# Mutating an antibody against a Rieske domain protein

An arginine on a loop of the target, a Rieske domain-containing protein from unclassified Betaproteobacteria, lay between both chains of the starting antibody Fv. The structures and binding effects described here all came from computation, and none was measured.

Target: MADWRCVASAAEVLAGRINKASIGSVNLILLRVDGEVFAYADACPHEGHALSRGELEADVLICAKHFWEFEVRTGKHISRVQRPQCNLKPFAARLVGERIEVDVAGQAADEEEG

Starting antibody: VH: EVQLQQSGVELVRAGSSVKMSCKASGYTFTSYSMNWVKQRPGQGLEWIGYNYLRIGGTAYNEKFKGKTTLTVDKSSSTAYMQLRSLTSEDSAVYFCARARHSGPLDPFDYWGQGTTLTVSS VL: DIQMTQIPSSLSASLGDRVSISCRASQDVLDGLNWYQQKPDGTIKLLIYFANELQSGVPSRFSGSGSGTDYSLTISNLEQEDIATYFCQQQFDEPFTFGGGTKLEIK

Co-folded model of the target and the binder:
């Protein structure tokens, strides 16, 4: 079952930038390519370094720590060896009016404050 | 055909500096990192560092920070390694090697022939 | 730094033999483990990457296996051209580190 939540206004998510967002304990990046929005966990699959601290060159996302490269539209790690665990962790994203929504189904959302 | 052609043998005095080169051909130079590896007789292989060419990053093995400077000239598809304050411990064969920089999955798939450095007192 | 322990340091075998070389990492390297061959003239080439993927142009008598911290290179049906020193290398985390090498000789 989908769990769509608003994470940003459409005006806040600019092309050519790595846009940081969060919902609950989930840290995300939002990327805009040709009017479409893509959402991924804000963690490099290599060692968890924040992708929001990286670089975006055309439609290639680059982790700043060790320069791992990912295709923005697919989340695939650009490497001669394809392993699913090396790809970005995707979240479904959509534009609804002037809002960006992300599906966070299955994420532990409402932790009690400690 | 991928080729990494390294500069020739170096015989230098202790205390000086040397700069060696690695000229790449047969591929898109900026799509790969250029790594450097040291091999002393009887001591195996040590990774020195790389230039990440897409956005101009560098990485060094901490052991070689301060000893080495890694640079590139994109217009000539050539990588350079400068070694400073040479001692006899720097006498070795030095290799360049390329990798698509993506972490543990992308090996050094092509190597230069090596440059032999001999440091005399 | 991830330490790579390679055994044996030298190996003497006959043409046609099957040999194996062991490589142990001090921590899990998630199959980010490569094998290189250095010929007597000093030239180095890639044999195996990602623990078990055969590099293009490398004979199928070379194979890699293992996972986690324990890896091996197997050479079956040894040929004269296999006289070389073999190195394992982890490329999971910087600094990238190599095993100490295994010098293979043919009796």
């Amino acid at each position: 079952m989908a769990d769509w939540r608003c994470v940003a206004s459409a005006a806040e998510v600019l092309a050519g930038r790595i846009n940081k967002a969060s919902i609950g304990s989930v840290n995300l990046i939002l990327l805009r390519v040709d009017g479409e929005v893509f959402a991924y966990a804000d963690a490099c699959p290599h060692e968890g370094h924040a992708l929001s601290r990286g670089e975006l060159e055309a439609d290639v996302l680059i982790c700043a720590k060790h320069f791992w490269e990912f295709e923005v539209r697919t989340g695939k790690h650009i490497s001669r060896v394809q392993r699913p665990q090396c790809n970005l962790k995707p979240f479904a994203a959509r534009l609804v009016g002037e809002r960006i929504e992300v599906d966070v189904a299955g994420q532990a959302a409402d932790e009690e404050e400690g | 055909e991928v080729q990494l052609q390294q500069s020739g043998v170096e015989l230098v005095r202790a205390g000086s500096s040397v700069k060696m080169s690695c000229k790449a051909s047969g591929y898109t130079f900026t799509s790969y990192s250029m790594n450097w590896v040291k091999q002393r007789p009887g001591q195996g292989l040590e990774w020195i560092g790389y230039n990440y060419l897409r956005i101009g990053g560098t990485a060094y093995n901490e052991k070689f920070k301060g000893k080495t400077t890694l640079t590139v000239d994109k217009s000539s598809s050539t990588a350079y390694m400068q070694l400073r304050s040479l001692t006899s411990e720097d006498s070795a064969v030095y290799f360049c090697a390329r990798a698509r920089h993506s972490g543990p999955l992308d090996p050094f798939d092509y190597w230069g022939q090596g440059t032999t450095l001999t440091v005399s007192s | 730094d991830i330490q790579m322990t390679q055994i044996p340091s030298s190996l003497s075998a006959s043409l046609g033999d099957r040999v194996s070389i062991s490589c142990r990492a001090s921590q899990d390297v998630l199959d980010g483990l490569n094998w290189y061959q250095q010929k007597p003239d000093g030239t180095i080439k890639l044999l195996i990457y990602f623990a078990n993927e055969l590099q293009s142009g490398v004979p199928s008598r070379f194979s890699g296996s293992g996972s986690g911290t324990d890896y091996s290179l197997t050479i079956s049906n040894l040929e004269q051209e296999d006289i070389a020193t073999y190195f394992c290398q982890q490329q999971f985390d910087e600094p990238f580190t190599f095993g100490g090498g295994t010098k293979l000789e043919i009796k």

HC and LC mark heavy- and light-chain residues, numbered sequentially along each chain; residues without a prefix belong to the target. That arginine, Arg80, met HC CDR3 and the region around LC CDR2. HC CDR2 covered a strand surface bearing Ile62, Phe67, Glu57 and Glu69, while LC CDR3 lay near Glu47 and His66. Each mutant was compared with the parent sequence, the best design up to that point.

1. With HC Arg54→Met and HC Asp109→Trp, predicted binding was weaker. The arginine had formed salt bridges with Glu57 and Glu69, and the aspartate with Arg80. The mutant could not be placed reliably, but neither neutral replacement could supply those charge pairs, a likely cost.

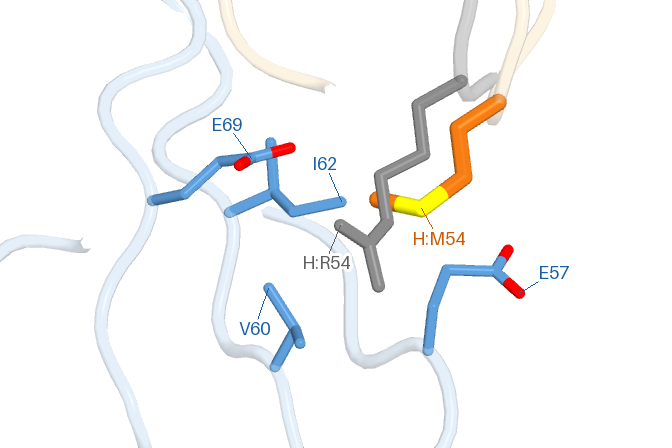
HC Arg54→Met near Glu57, Val60, Ile62 and Glu69, with the old side chain gray, the new one orange and target residues blue. In every panel, a dashed line is a polar contact in that particular model; the description keeps to bonds found in a majority of the models.

2. The mutant carrying HC Pro107→Lys and LC Asp93→Arg was predicted to bind far worse. Proline had rested against Arg80, and aspartate had sat near the like-charged Glu47. Its pose was uncertain. Arginine might have suited Glu47, but lysine could have repelled Arg80 and loosened a loop that proline stiffened.

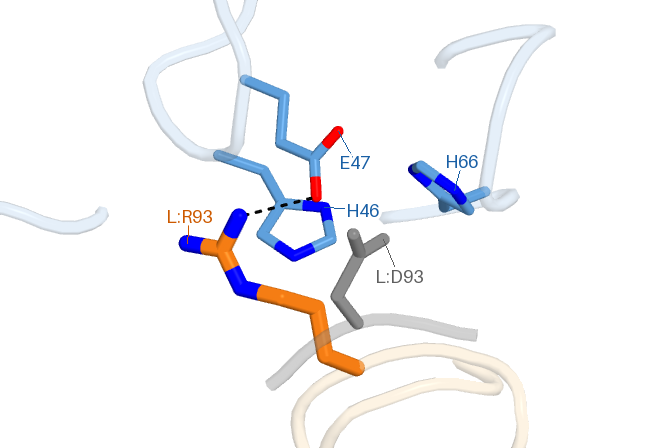
LC Asp93→Arg beside His46, Glu47 and His66.

3. HC Tyr50→Gln with HC His101→Leu came out behind in the prediction. Both original rings had touched Phe67, and the histidine had also hydrogen-bonded to the His66 backbone. No dependable complex emerged, though losing two rings around Phe67 plausibly mattered.

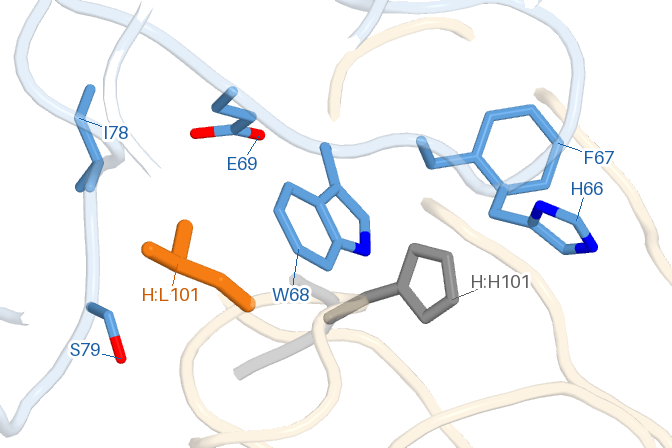
HC His101→Leu among His66, Phe67, Trp68 and Glu69.

4. Predicted affinity was lower for HC Gly57→Met plus HC Ser102→Tyr. Glycine had only grazed Phe67, while serine had hydrogen-bonded to His77 and the Ile78 backbone. The new arrangement was unresolved; either larger side chain may have crowded a close-fitting spot.

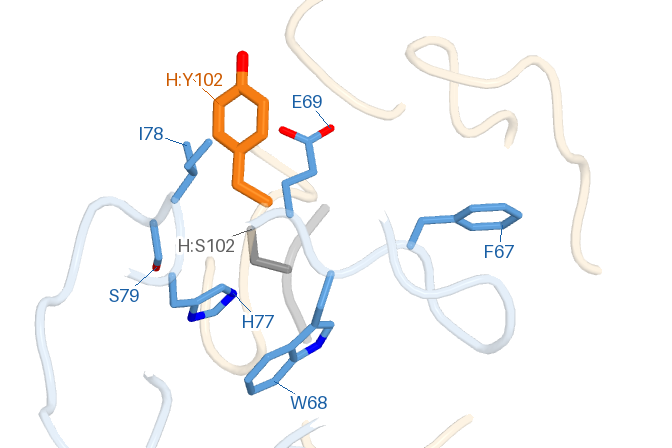
HC Ser102→Tyr, overlaid on the parent's pose, near Trp68, His77, Ile78 and Ser79.

5. Pairing HC Arg54→His with HC Gly103→Tyr gave weaker predicted binding, with no trustworthy pose. Histidine, shorter and mostly neutral, was probably a poor substitute for an arginine bridging Glu57 and Glu69. Glycine had brushed Trp68, where a tyrosine may also have lacked room.

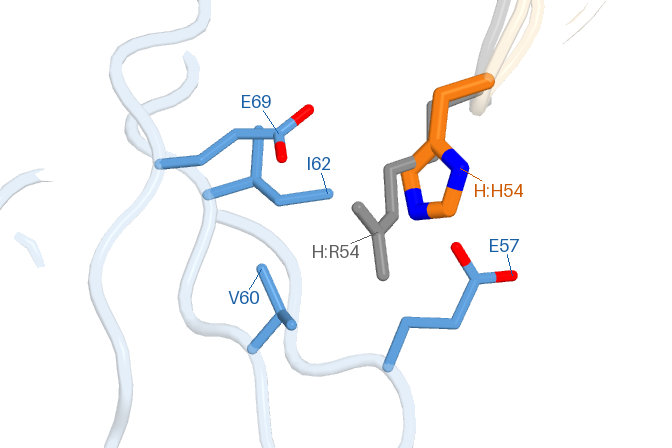
HC Arg54→His facing Glu57, Val60, Ile62 and Glu69.

6. With HC Arg100→Gly and LC Asp93→Ser, predicted binding was stronger. Serine hydrogen-bonded to Glu47, likely relieving the repulsion between two acids. The arginine had hardly reached Ile78, and glycine made no lasting contact. Elsewhere, HC Leu105 met His77, HC Asp106 leaned on Arg80 and LC Glu53 reached Val81, while HC Ser102 lost its backbone hydrogen bond to His77. Both mutations entered the parent sequence, their separate contributions unknown.

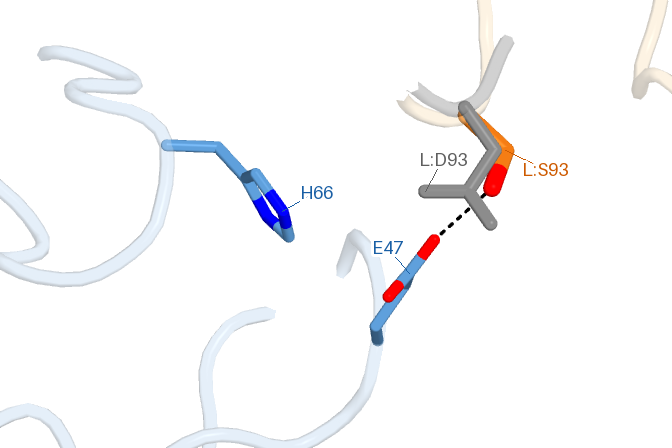
LC Asp93→Ser next to Glu47 and His66.

7. HC Tyr52→Leu together with LC Phe92→Ile came out far behind in the prediction. The tyrosine had covered Ile62 and Phe67 and hydrogen-bonded to Glu69. The phenylalanine had lain against His46, also bonding to it through its backbone. The mutant's position was unclear, but smaller aliphatic side chains offered neither flat rings nor a hydroxyl for Glu69.

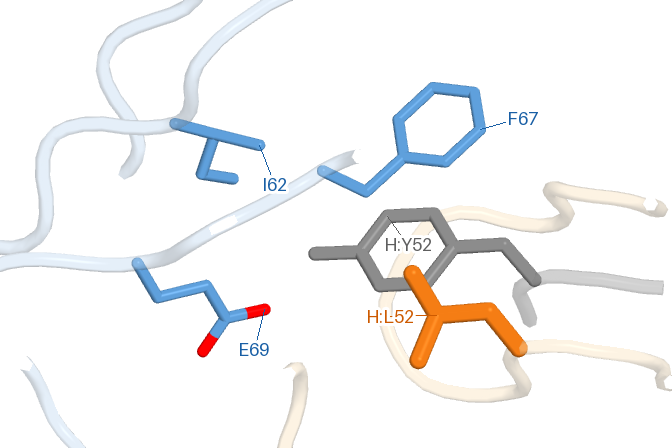
HC Tyr52→Leu by Ile62, Phe67 and Glu69.

8. For LC Ser93→Asp and LC Glu94→Tyr, predicted affinity was lower. Aspartate hydrogen-bonded to His66 but again put negative charge near Glu47, where serine had made a hydrogen bond. Tyrosine touched His66, as glutamate had. HC Arg54 also lost its Glu57 salt bridge and its Val60 contact, so the cost may have extended beyond the renewed repulsion.

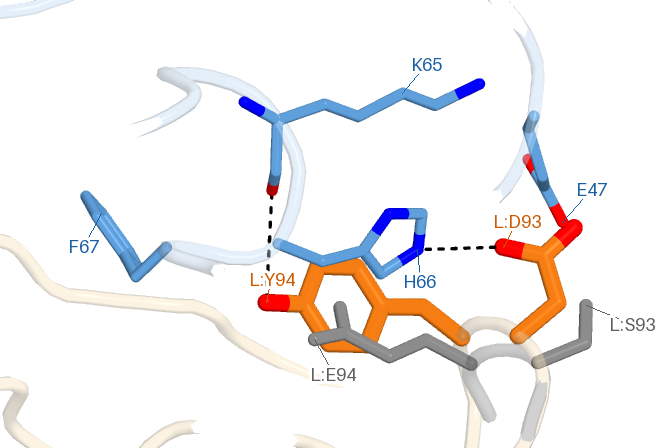
LC Ser93→Asp and LC Glu94→Tyr with Glu47, Lys65, His66 and Phe67.

9. Combining HC Asp106→Asn with LC Glu94→Arg made predicted binding much weaker. The aspartate had nestled against Arg80 and hydrogen-bonded to its backbone, and the glutamate had contacted His66. No convincing pose was found. Asparagine kept the shape but not the charge beside Arg80, and arginine may have been unwelcome near Lys65.

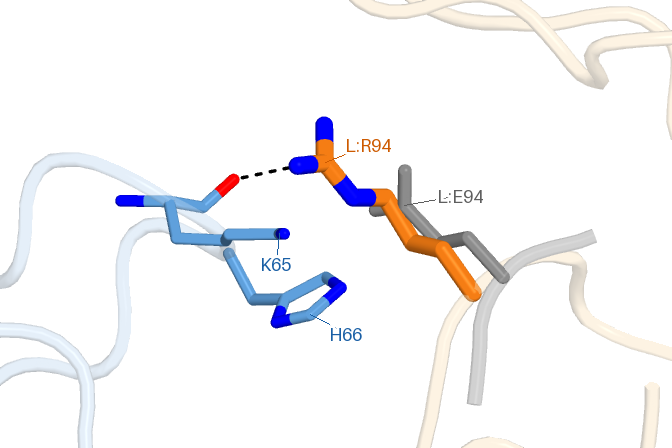
LC Glu94→Arg near Lys65 and His66.

10. A mutant with HC Asp109→Leu and LC Ser93→Ala was predicted to bind worse. Leucine only skimmed Arg80, giving up the salt bridge, and alanine brushed His46 without bonding to Glu47. Nearby, HC Ser102 left His77 and Ile78 for Glu69, HC His101 shifted from Glu69 to Arg80, and HC Pro104 met Phe67. These new contacts apparently did not make up for the lost ones.

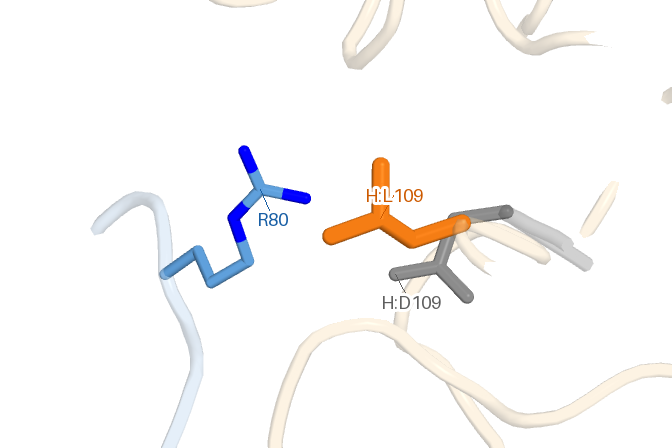
HC Asp109→Leu beside Arg80.

11. LC Phe50→Tyr and LC Glu53→Ile lowered predicted affinity. Tyrosine preserved the contact with Val81, but isoleucine, although hydrophobic, made less contact with that valine than glutamate had. HC Arg54 also slipped off Ile62, and HC Ser102 off His77. The contacts did not reveal which mutation was responsible.

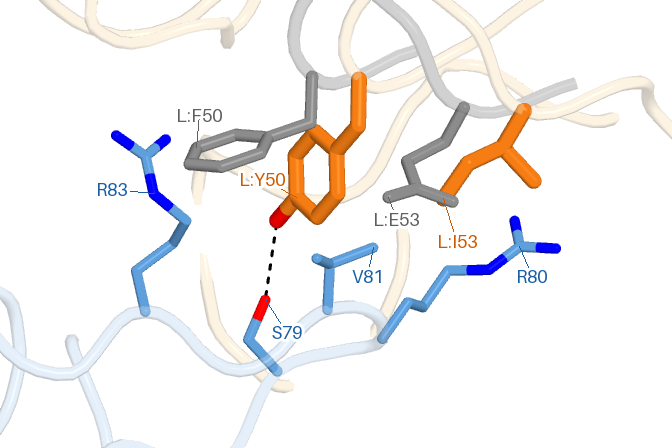
LC Phe50→Tyr and LC Glu53→Ile around Ser79, Arg80, Val81 and Arg83.

12. Predicted binding was far weaker with HC His101→Lys and HC Asp106→Tyr. Histidine had lain against Glu69 in the parent, and aspartate had held Arg80. Lysine might have paired with Glu69, but the modelling settled on no reliable complex. As with asparagine earlier, removing the acid beside Arg80 was a plausible cause, though never tested alone.

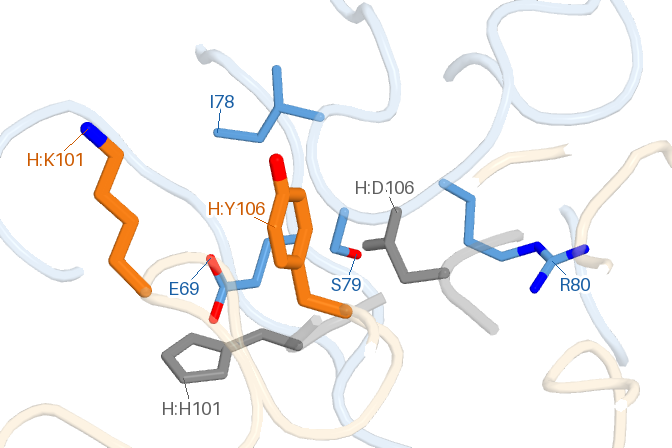
HC Asp106→Tyr and HC His101→Lys with Glu69, Ile78, Ser79 and Arg80.

13. HC Tyr50→His plus LC Phe50→Asp fell far behind in the prediction. The original rings had rested on Phe67 and Val81, respectively. The mutant's geometry remained doubtful, but both replacements were smaller and more polar, and probably covered these hydrophobic residues poorly.

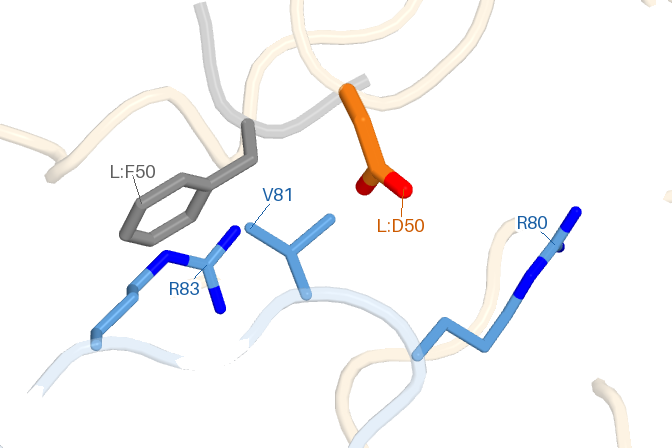
LC Phe50→Asp near Arg80, Val81 and Arg83.

14. With HC Leu105→Ile and LC Glu94→Tyr, the antibody was predicted to bind worse. Isoleucine kept the His77 contact and added Arg83, while tyrosine stayed against His66 and gained a hydrogen bond to its backbone. These added contacts did not explain the decline, although every mutant lacking LC Glu94 so far had lost ground.

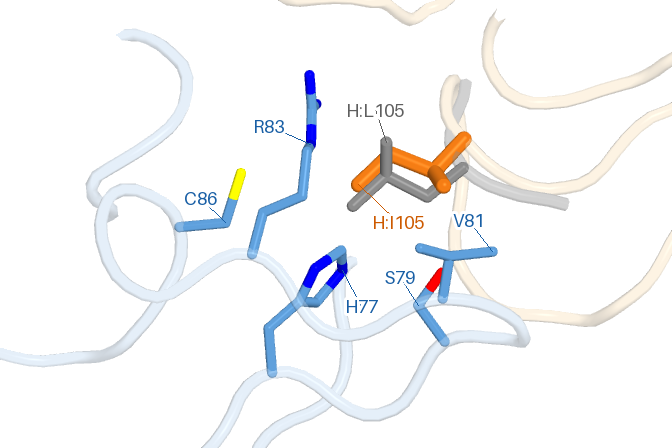
HC Leu105→Ile among His77, Ser79, Val81, Arg83 and Cys86.

15. For LC Phe92→Tyr with LC Ser93→Tyr, predicted affinity was higher. LC Tyr92 retained both the His46 contact and the backbone hydrogen bond, and also reached Trp68. LC Tyr93 lay against Glu47 in place of serine's hydrogen bond. Broader coverage without added negative charge may explain the gain, which could not be assigned to either alone. Both mutations were kept.

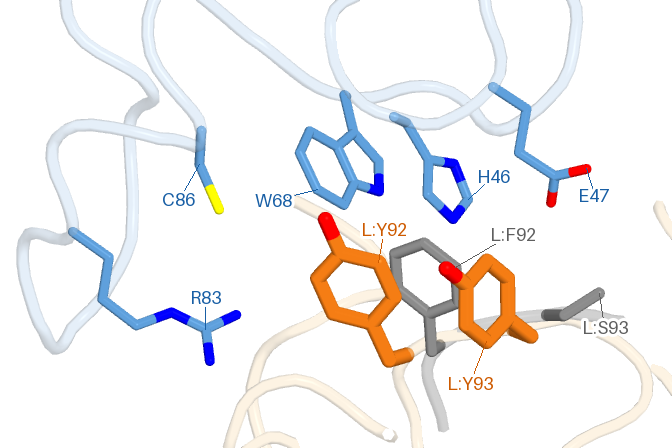
LC Phe92→Tyr and LC Ser93→Tyr near His46, Glu47 and Trp68.

This last mutant was the best design overall. It differed from the start by HC Arg100→Gly, LC Phe92→Tyr and LC Asp93→Tyr, and was predicted to bind far better, with moderate confidence in the modelled interface.

Final antibody: VH: EVQLQQSGVELVRAGSSVKMSCKASGYTFTSYSMNWVKQRPGQGLEWIGYNYLRIGGTAYNEKFKGKTTLTVDKSSSTAYMQLRSLTSEDSAVYFCARAGHSGPLDPFDYWGQGTTLTVSS VL: DIQMTQIPSSLSASLGDRVSISCRASQDVLDGLNWYQQKPDGTIKLLIYFANELQSGVPSRFSGSGSGTDYSLTISNLEQEDIATYFCQQQYYEPFTFGGGTKLEIK

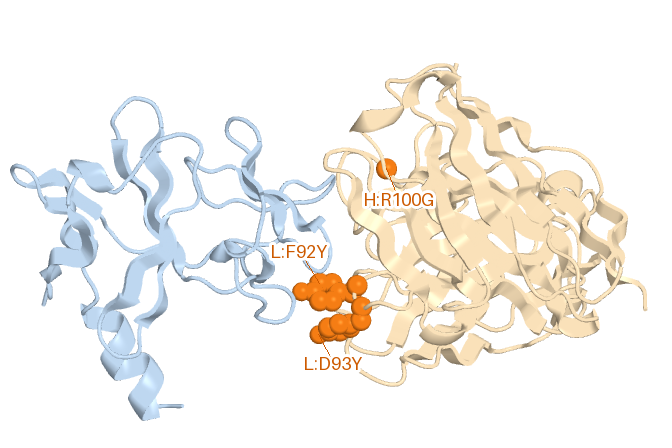
The final complex, with the target pale blue, the antibody pale orange and side chains that differ from the start as orange spheres.

Because mutations came in pairs, preferences at single positions remained inferences. The predictions favored matched charges: aspartates at HC 106 and 109 around Arg80, with HC Pro107 alongside, and arginine at HC 54 between Glu57 and Glu69. They favored aromatic cover for hydrophobic patches, with HC Tyr50 and HC Tyr52 over Phe67, backed by HC Ile55, and LC Phe50 on Val81. Near His46, Trp68 and Glu47, they favored tyrosines at LC 92 and 93, with glutamate retained at LC 94 beside His66. The changes to avoid, on this computed evidence, were an acid facing Glu47, removal of the charged partners of Arg80, Glu57 and Glu69, smaller replacements for the contacting aromatics, and bulky residues at HC 57, 102 or 103.